# Editing an antibody Fv against PA4608

The target is the cyclic diguanosine monophosphate-binding protein PA4608 of Pseudomonas aeruginosa.

Target sequence: MSDQHDERRRFHRIAFDADSEILQGERRWEVLLHDVSLHGILVGQPQDWNGDPQRPFEARLYLGLDVLIRMEISLAWARDGLLGFECQHIDLDSISHLRRLVELNLGDEELLERELALLVSAHDD

Starting Fv, with heavy (HC) and light (LC) chains each numbered sequentially: VH: QVQLVQSGAEVKKPGASVKVSCKASGYTFTDYTQNWMRQAPGQGLEWMGWIDAEDGETTYADKFQGRVTFTLDTSISTAYMELSRLRSDDTAVYYCARQARGYQIGIIAYWGQGTLVTVSS VL: DVVMTQSPLSLPVTLGQPASISCRSSQSLLESYGVPFLHWYLQKPGQSPQLLIYLAYRRVSGVPDRFSGSGSGTDFTLKISRVEAEDVGVYYCMQGLGGLATFGQGTKLEIK

The two are predicted to dock like this:
Amino acid sequence: MSDQHDERRRFHRIAFDADSEILQGERRWEVLLHDVSLHGILVGQPQDWNGDPQRPFEARLYLGLDVLIRMEISLAWARDGLLGFECQHIDLDSISHLRRLVELNLGDEELLERELALLVSAHDD
Amino acid sequence: QVQLVQSGAEVKKPGASVKVSCKASGYTFTDYTQNWMRQAPGQGLEWMGWIDAEDGETTYADKFQGRVTFTLDTSISTAYMELSRLRSDDTAVYYCARQARGYQIGIIAYWGQGTLVTVSS
Amino acid sequence: DVVMTQSPLSLPVTLGQPASISCRSSQSLLESYGVPFLHWYLQKPGQSPQLLIYLAYRRVSGVPDRFSGSGSGTDFTLKISRVEAEDVGVYYCMQGLGGLATFGQGTKLEIK
Repeated sequence: MSDQHDERRRFHRIAFDADSEILQGERRWEVLLHDVSLHGILVGQPQDWNGDPQRPFEARLYLGLDVLIRMEISLAWARDGLLGFECQHIDLDSISHLRRLVELNLGDEELLERELALLVSAHDD
Repeated sequence: QVQLVQSGAEVKKPGASVKVSCKASGYTFTDYTQNWMRQAPGQGLEWMGWIDAEDGETTYADKFQGRVTFTLDTSISTAYMELSRLRSDDTAVYYCARQARGYQIGIIAYWGQGTLVTVSS
Repeated sequence: DVVMTQSPLSLPVTLGQPASISCRSSQSLLESYGVPFLHWYLQKPGQSPQLLIYLAYRRVSGVPDRFSGSGSGTDFTLKISRVEAEDVGVYYCMQGLGGLATFGQGTKLEIK
């Protein structure tokens, strides 16, 4: 198996719709998030992508209106319309939210679905 | 669906106290803070402070320190704001609103419908 | 203590014309990673405030794309490319840095 194939199996697809962007200096790209882990992120390459692979990037993951996960990342690979980034630094609040997100995505799909449903569900009492 | 439903309008005399309730539904109450704002007739929004629903920690804006008290009843997912020694210039619509605790990006996105408190002799 | 200053305070606009609202902070609203903690609300007549733009430039889902936000640090702008009748109300900027909240004075948008 190739190293890139193994890397894809370590990234798990997020089950909910999270807005995501990649930044470098004053440049920003809206990206489709494919997967996220404590080690990095996998995103779809945007059409206007011109990031400098030799300089660091920042990822911002927006989980509803209440949570922002921020990561300093480096481009690890680009293949098949995907960009794989490795996490270099992450602050304590972001790592706390990311750990919860990864745990919900990997082993507690029912809890994640319940939290998402609370944002859009029908009127209660 | 996130909802914040406030108690009904109040009419009070100067020197009295008022207690406004804010019942939350559609989310885990203890994961958030409850903010309180007010808006006097024809005036802008004024932040009064917040209470953390997990541990009851409070922050009050300086203008209200000593007159306002925030409390909770987590068993019914309800926050309370009590304002004492009321004056006529406390006449306003009072709002509760939810904010994320722990990781704060400073957004107050979900607001109650407001409670009109009228202070008159 | 952060002071938020909006201009103009009153904004009469002809339907279909652009509108622009300025918000200035007495101190930078960038947190340590450069995220601007500046938000815009619309309070329509008789309603609670509703969030339009968060983190200076991000539109809330369902907000029309004629609304846009820009700026950084201390100077921020909300723009409406073509004003419609339902845009009438009072617009507030708000800073949320440090677990505190401060609103601007509000800008009343009216159709003339």

All structures and outcomes here come from computation, and none has been measured.

## Variant 1

Q: LC Y33 touches target R60, R70 and D91, while LC Y57 hydrogen-bonds to target E21 and R60 and rests on R28. HC Q104 has no steady partner. What does HC Q104R with LC Y33E/Y57H do?

A: It comes out behind the start in the prediction. No reliable pose emerges, though losing the two tyrosines' contacts may contribute.

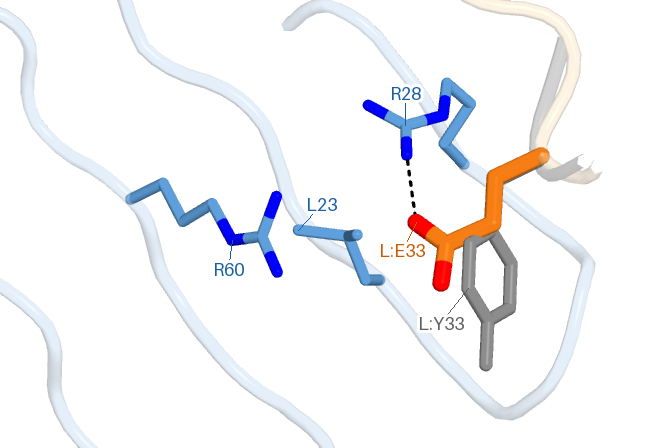
LC Y33E near target L23, R28 and R60, with the old side chain gray, the new orange and target residues blue. Each close-up shows one of several predicted models, with close polar atoms joined by dashes; the discussion ignores those that don't recur across predictions.

## Variant 2

Q: HC Y32 lies against target D66. What if HC Y32F removes its hydroxyl?

A: The prediction is about level, so the start remains the running best. Phenylalanine still meets target D66, suggesting the ring suffices for that contact.

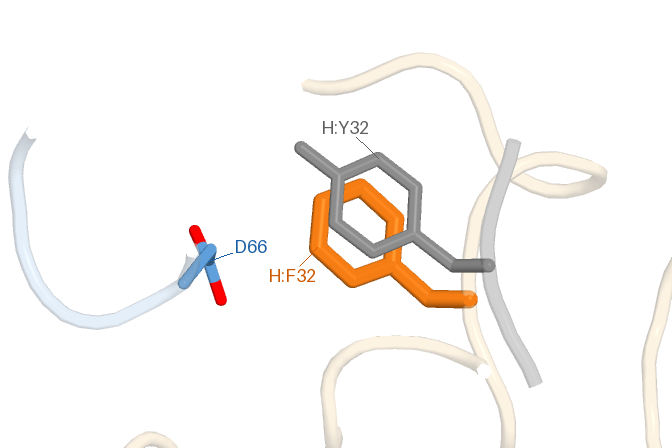
HC Y32F beside target D66.

## Variant 3

Q: HC Y103 contacts target V67 and H97, LC L55 meets target Y62, and HC G26 has no lasting contact. How does HC G26A/Y103M with LC L55M fare?

A: This variant falls behind in the prediction. Its placement is uncertain, and no single edit can be blamed.

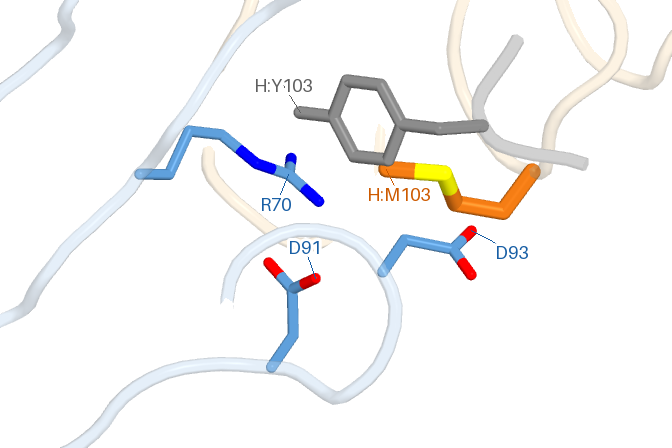
HC Y103M near target R70, D91 and D93.

## Variant 4

Q: What about HC Y103R alone, replacing the CDR-H3 ring that touches target V67 and H97?

A: The prediction puts it behind, without a dependable pose. A flexible, charged side chain probably substitutes poorly for aromatic packing.

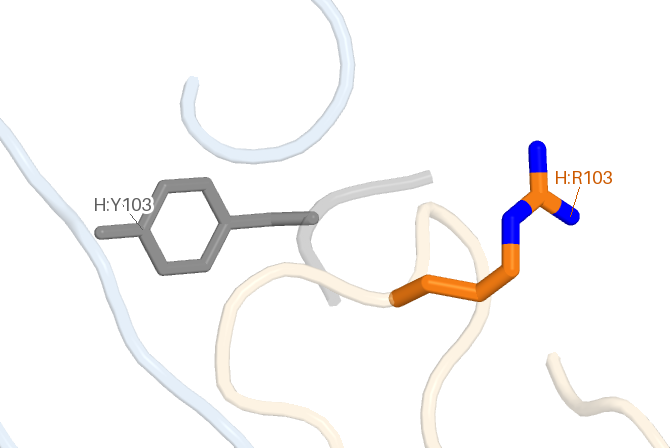
HC Y103R, with no target residue close enough to draw.

## Variant 5

Q: HC G102 grazes target D93, HC Y103 meets target V67 and H97, and LC Y57 reaches target E21, R28 and R60. What follows from HC G102N/Y103S with LC Y57F?

A: It comes out behind in the prediction. The new contacts are unclear, but losing the HC Y103 ring or the LC Y57 hydroxyl could matter.

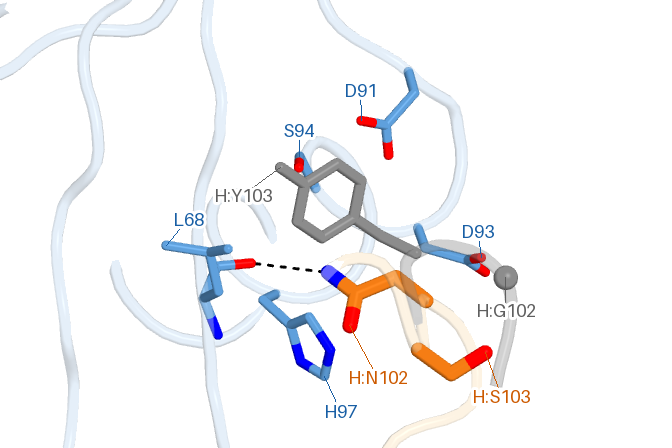
HC G102N/Y103S near target L68, D91, D93, S94 and H97.

## Variant 6

Q: At those same contact positions, how does HC G102F/Y103R with LC Y57S compare?

A: It lands far behind in the prediction, with no trustworthy pose. A ring at HC 102 apparently cannot make up for the two removed.

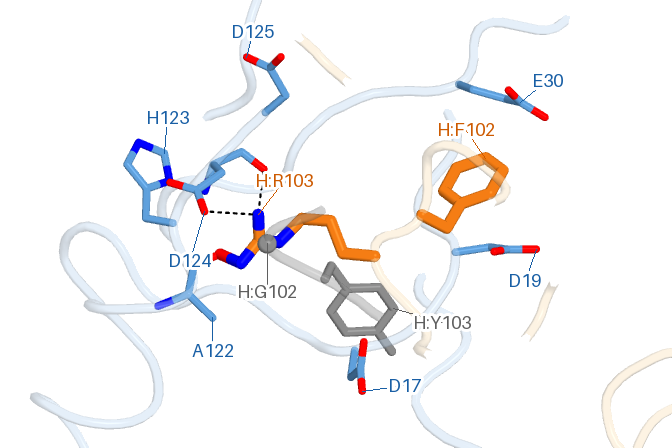
HC G102F/Y103R with target residues including D17, D19, E30 and D124.

## Variant 7

Q: HC I105 sits against target D66 and L68, and LC Y33 and Y57 both hydrogen-bond to target R60. What does HC I105T with LC Y33E/Y57S bring?

A: The prediction places it far behind. The complex is unresolved, perhaps because so much packing surface disappears at once.

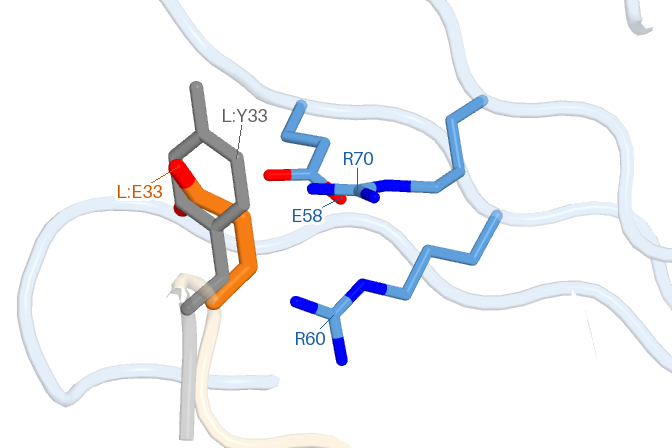
LC Y33E near target E58, R60 and R70.

## Variant 8

Q: HC Y32 meets target D66. In CDR-L1, LC Y33 touches target R60, R70 and D91, and LC V35 touches target R60 and L68. What about HC Y32F with LC Y33E/V35S?

A: It comes out ahead in the prediction and becomes the running best. The pose shifts: HC A100 moves onto target L65, and the HC R101 backbone bonds to target D66. LC E33 keeps the backbone bond to target R60 despite nearing the like-charged E58, while LC E31 loses its salt bridge to target R70. The small LC S35 may permit the shift, but the edits cannot be separated.

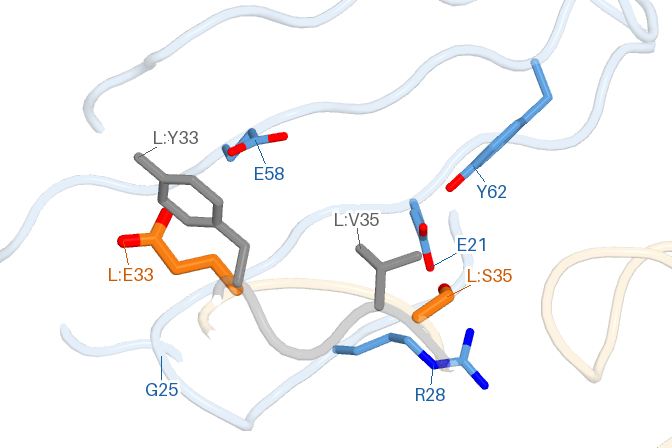
LC Y33E/V35S near target E21, G25, R28, E58 and Y62.

## Variant 9

Q: LC Y57 now rests on target R28, while HC Q104 and I105 lack steady partners. How does HC Q104R/I105S with LC Y57H do?

A: It roughly ties in the prediction and is not kept. LC H57 hydrogen-bonds to target E30, without evident net benefit in this combination.

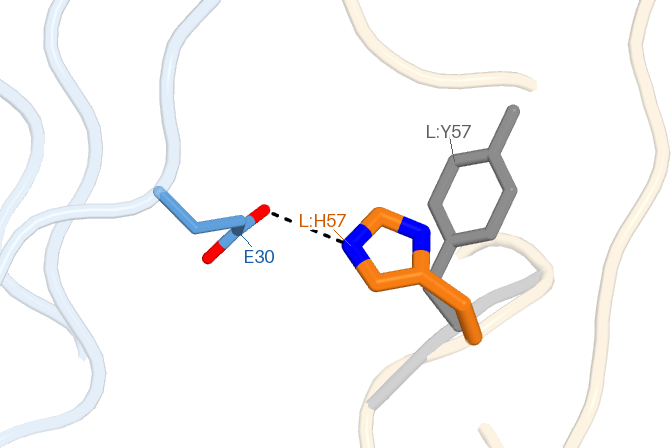
LC Y57H beside target E30.

## Variant 10

Q: HC R101 contacts target D66, LC E31 brushes target R60, and LC Y57 leans on target R28. What happens with HC R101A and LC E31D/Y57S?

A: The predicted standing hardly changes, and the running best stays. In a shifted pose, alanine retains the backbone bond to target D66, which apparently needs no arginine. Neither edited LC residue holds a contact.

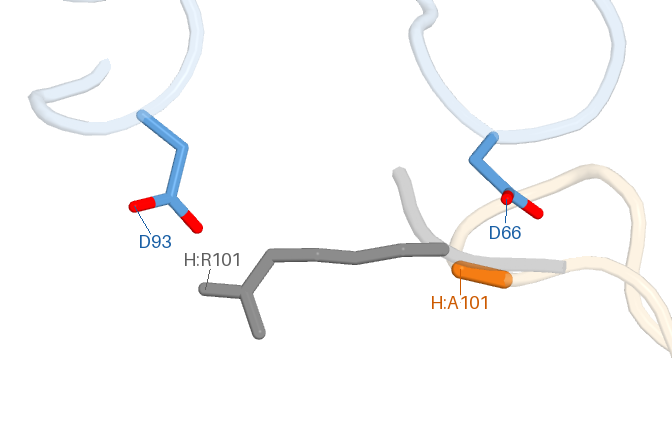
HC R101A near target D66 and D93.

## Variant 11

Q: The backbones of HC R101 and LC E33 bond to target D66 and R60 respectively, while LC A101 has no regular contact. What does HC R101S with LC E33N/A101Y give?

A: This one drops far behind in the prediction and cannot be placed reliably. Lost charge at LC 33 or added bulk in CDR-L3 could be responsible.

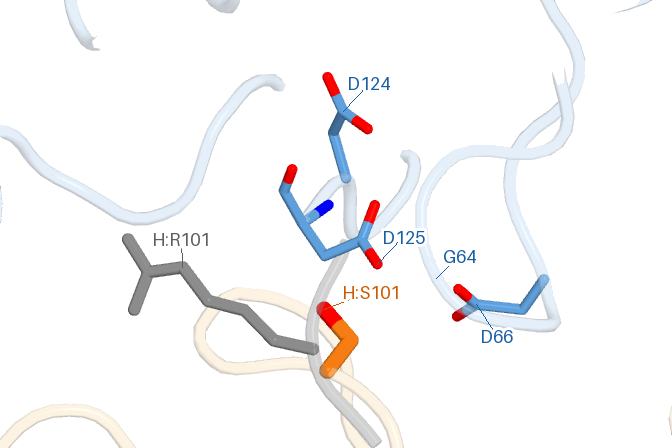
HC R101S near target G64, D66, D124 and D125.

## Variant 12

Q: HC Y110 skims target L65 and D66, LC Y57 meets target R28, and LC S32 has no stable partner. How about HC Y110R with LC S32M/Y57W?

A: It finishes far behind in the prediction, with an uncertain pose. Placing a charge beside the nonpolar target L65 is one possible cost.

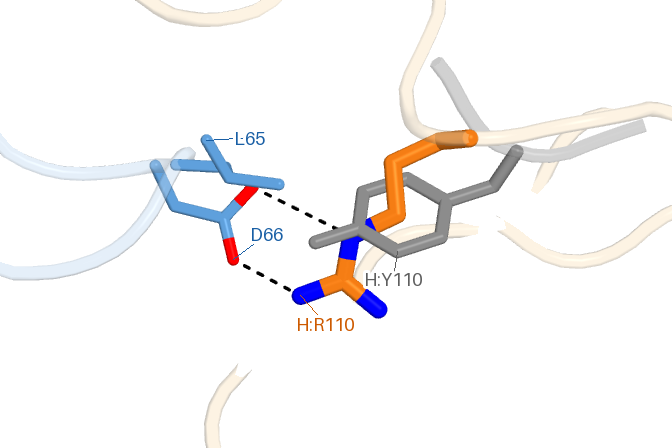
HC Y110R beside target L65 and D66.

## Variant 13

Q: HC Q104 has no steady contact, LC E31 just reaches target R60, and LC Y57 lies on target R28. Where does HC Q104R with LC E31D/Y57H land?

A: Ahead in the prediction, making it the running best. LC H57 hydrogen-bonds to target E30, LC E33 gains a salt bridge to target R60, and HC Y103 reaches target Y62. HC R104 and LC D31 have no steady partners. Variant 9 shared two of these edits, so shortening LC E31 or retaining HC I105 probably helps indirectly.

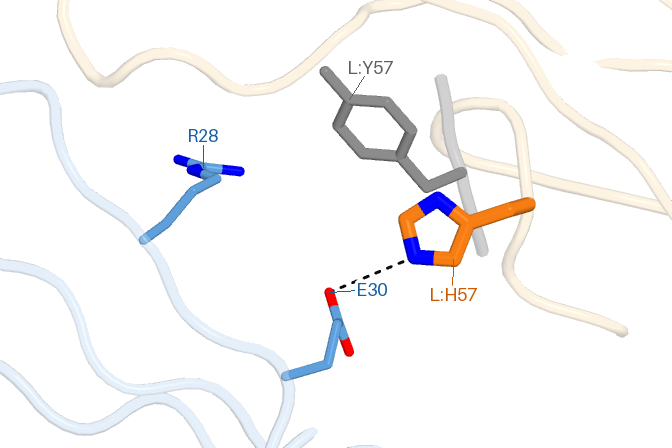
LC Y57H near target R28 and E30.

## Variant 14

Q: LC F37, in CDR-L1, makes no sustained target contact. What does LC F37A do?

A: The edit comes out ahead in the prediction and joins the running best. Alanine makes no contact either, but HC Y103 gains a bond to the backbone of target L65, and the LC E33 backbone bonds to target R60. Removing bulk may let neighbouring loops settle.

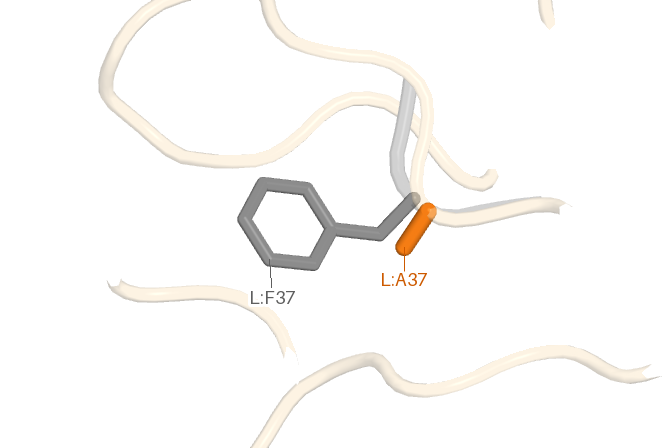
LC F37A, with no target residue near enough to show.

## Variant 15

Q: HC Y103 now nestles against target Y62, L65 and L68 and bonds to the backbone of G64 and L65. HC Y110 also meets target L65, and HC F32 grazes target D66. What comes of HC F32N/Y103I/Y110N?

A: The variant slips behind in the prediction. Isoleucine keeps only the target L65 contact, and neither asparagine engages. Lost aromatic packing and hydrogen bonds are the likely cost.

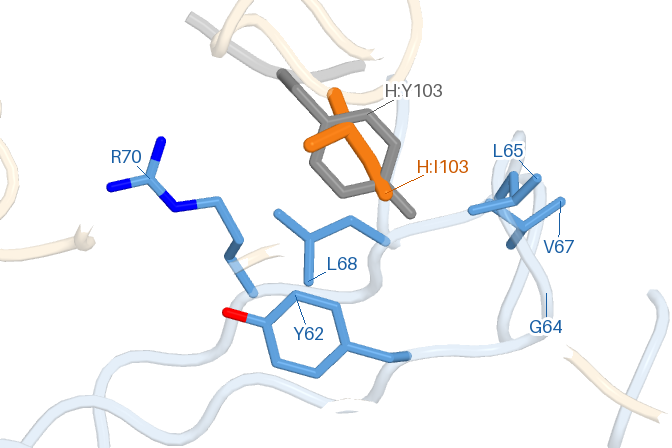
HC Y103I near target Y62, G64, L65, V67, L68 and R70.

## Variant 16

Q: LC E33 forms a salt bridge with target R70 and a backbone bond to R60. What if LC E33Y restores the starting residue?

A: The reversal comes out behind in the prediction. Tyrosine bonds through its backbone to target R28 instead, and the salt bridge is gone. An acid seems better suited to this arginine-rich patch in the present pose, although it did not rescue variants 1 and 7.

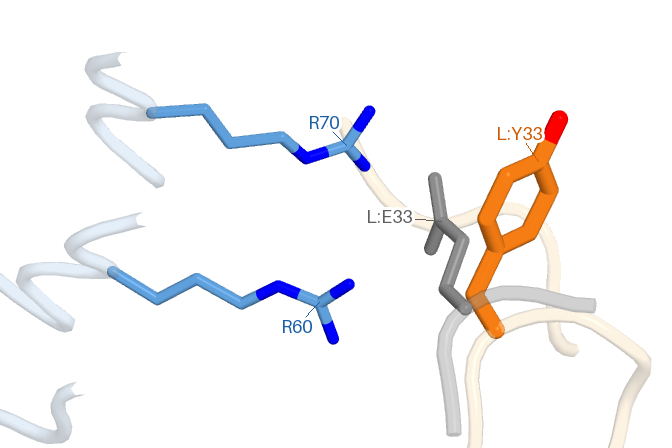
LC E33Y near target R60 and R70.

## What the predictions favor

Variant 14 is the overall best, far ahead of the start in the prediction, with a moderately confident interface. It carries HC Y32F/Q104R and LC E31D/Y33E/V35S/F37A/Y57H.

Final sequence: VH: QVQLVQSGAEVKKPGASVKVSCKASGYTFTDFTQNWMRQAPGQGLEWMGWIDAEDGETTYADKFQGRVTFTLDTSISTAYMELSRLRSDDTAVYYCARQARGYRIGIIAYWGQGTLVTVSS VL: DVVMTQSPLSLPVTLGQPASISCRSSQSLLDSEGSPALHWYLQKPGQSPQLLIYLAHRRVSGVPDRFSGSGSGTDFTLKISRVEAEDVGVYYCMQGLGGLATFGQGTKLEIK

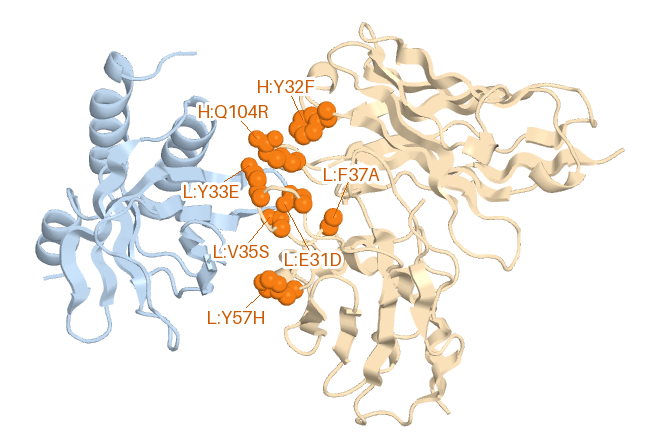
The final complex, with the target pale blue, the binder pale orange and side chains that differ from the start as orange spheres.

The predictions favor nonpolar and aromatic side chains around target L65, supplied by HC A100, Y103 and Y110 and LC L51, Y54 and V60. Tyrosine suits HC 103, where it can both pack and hydrogen-bond to the target backbone.

Around this patch, they favor complementary charges: HC R98 against target D66, LC E33 against target R70, and LC R58 against target D19, E21 and E30. LC H57 adds a hydrogen bond to target E30, though its benefit is never isolated. Alanine is preferred to phenylalanine at LC 37, even without direct contact.

The predictions argue against replacing HC Y103 or Y110, or removing the acid at LC 33 once this pose is established. Every such variant comes out behind, although HC Y110 is only ever changed alongside other residues.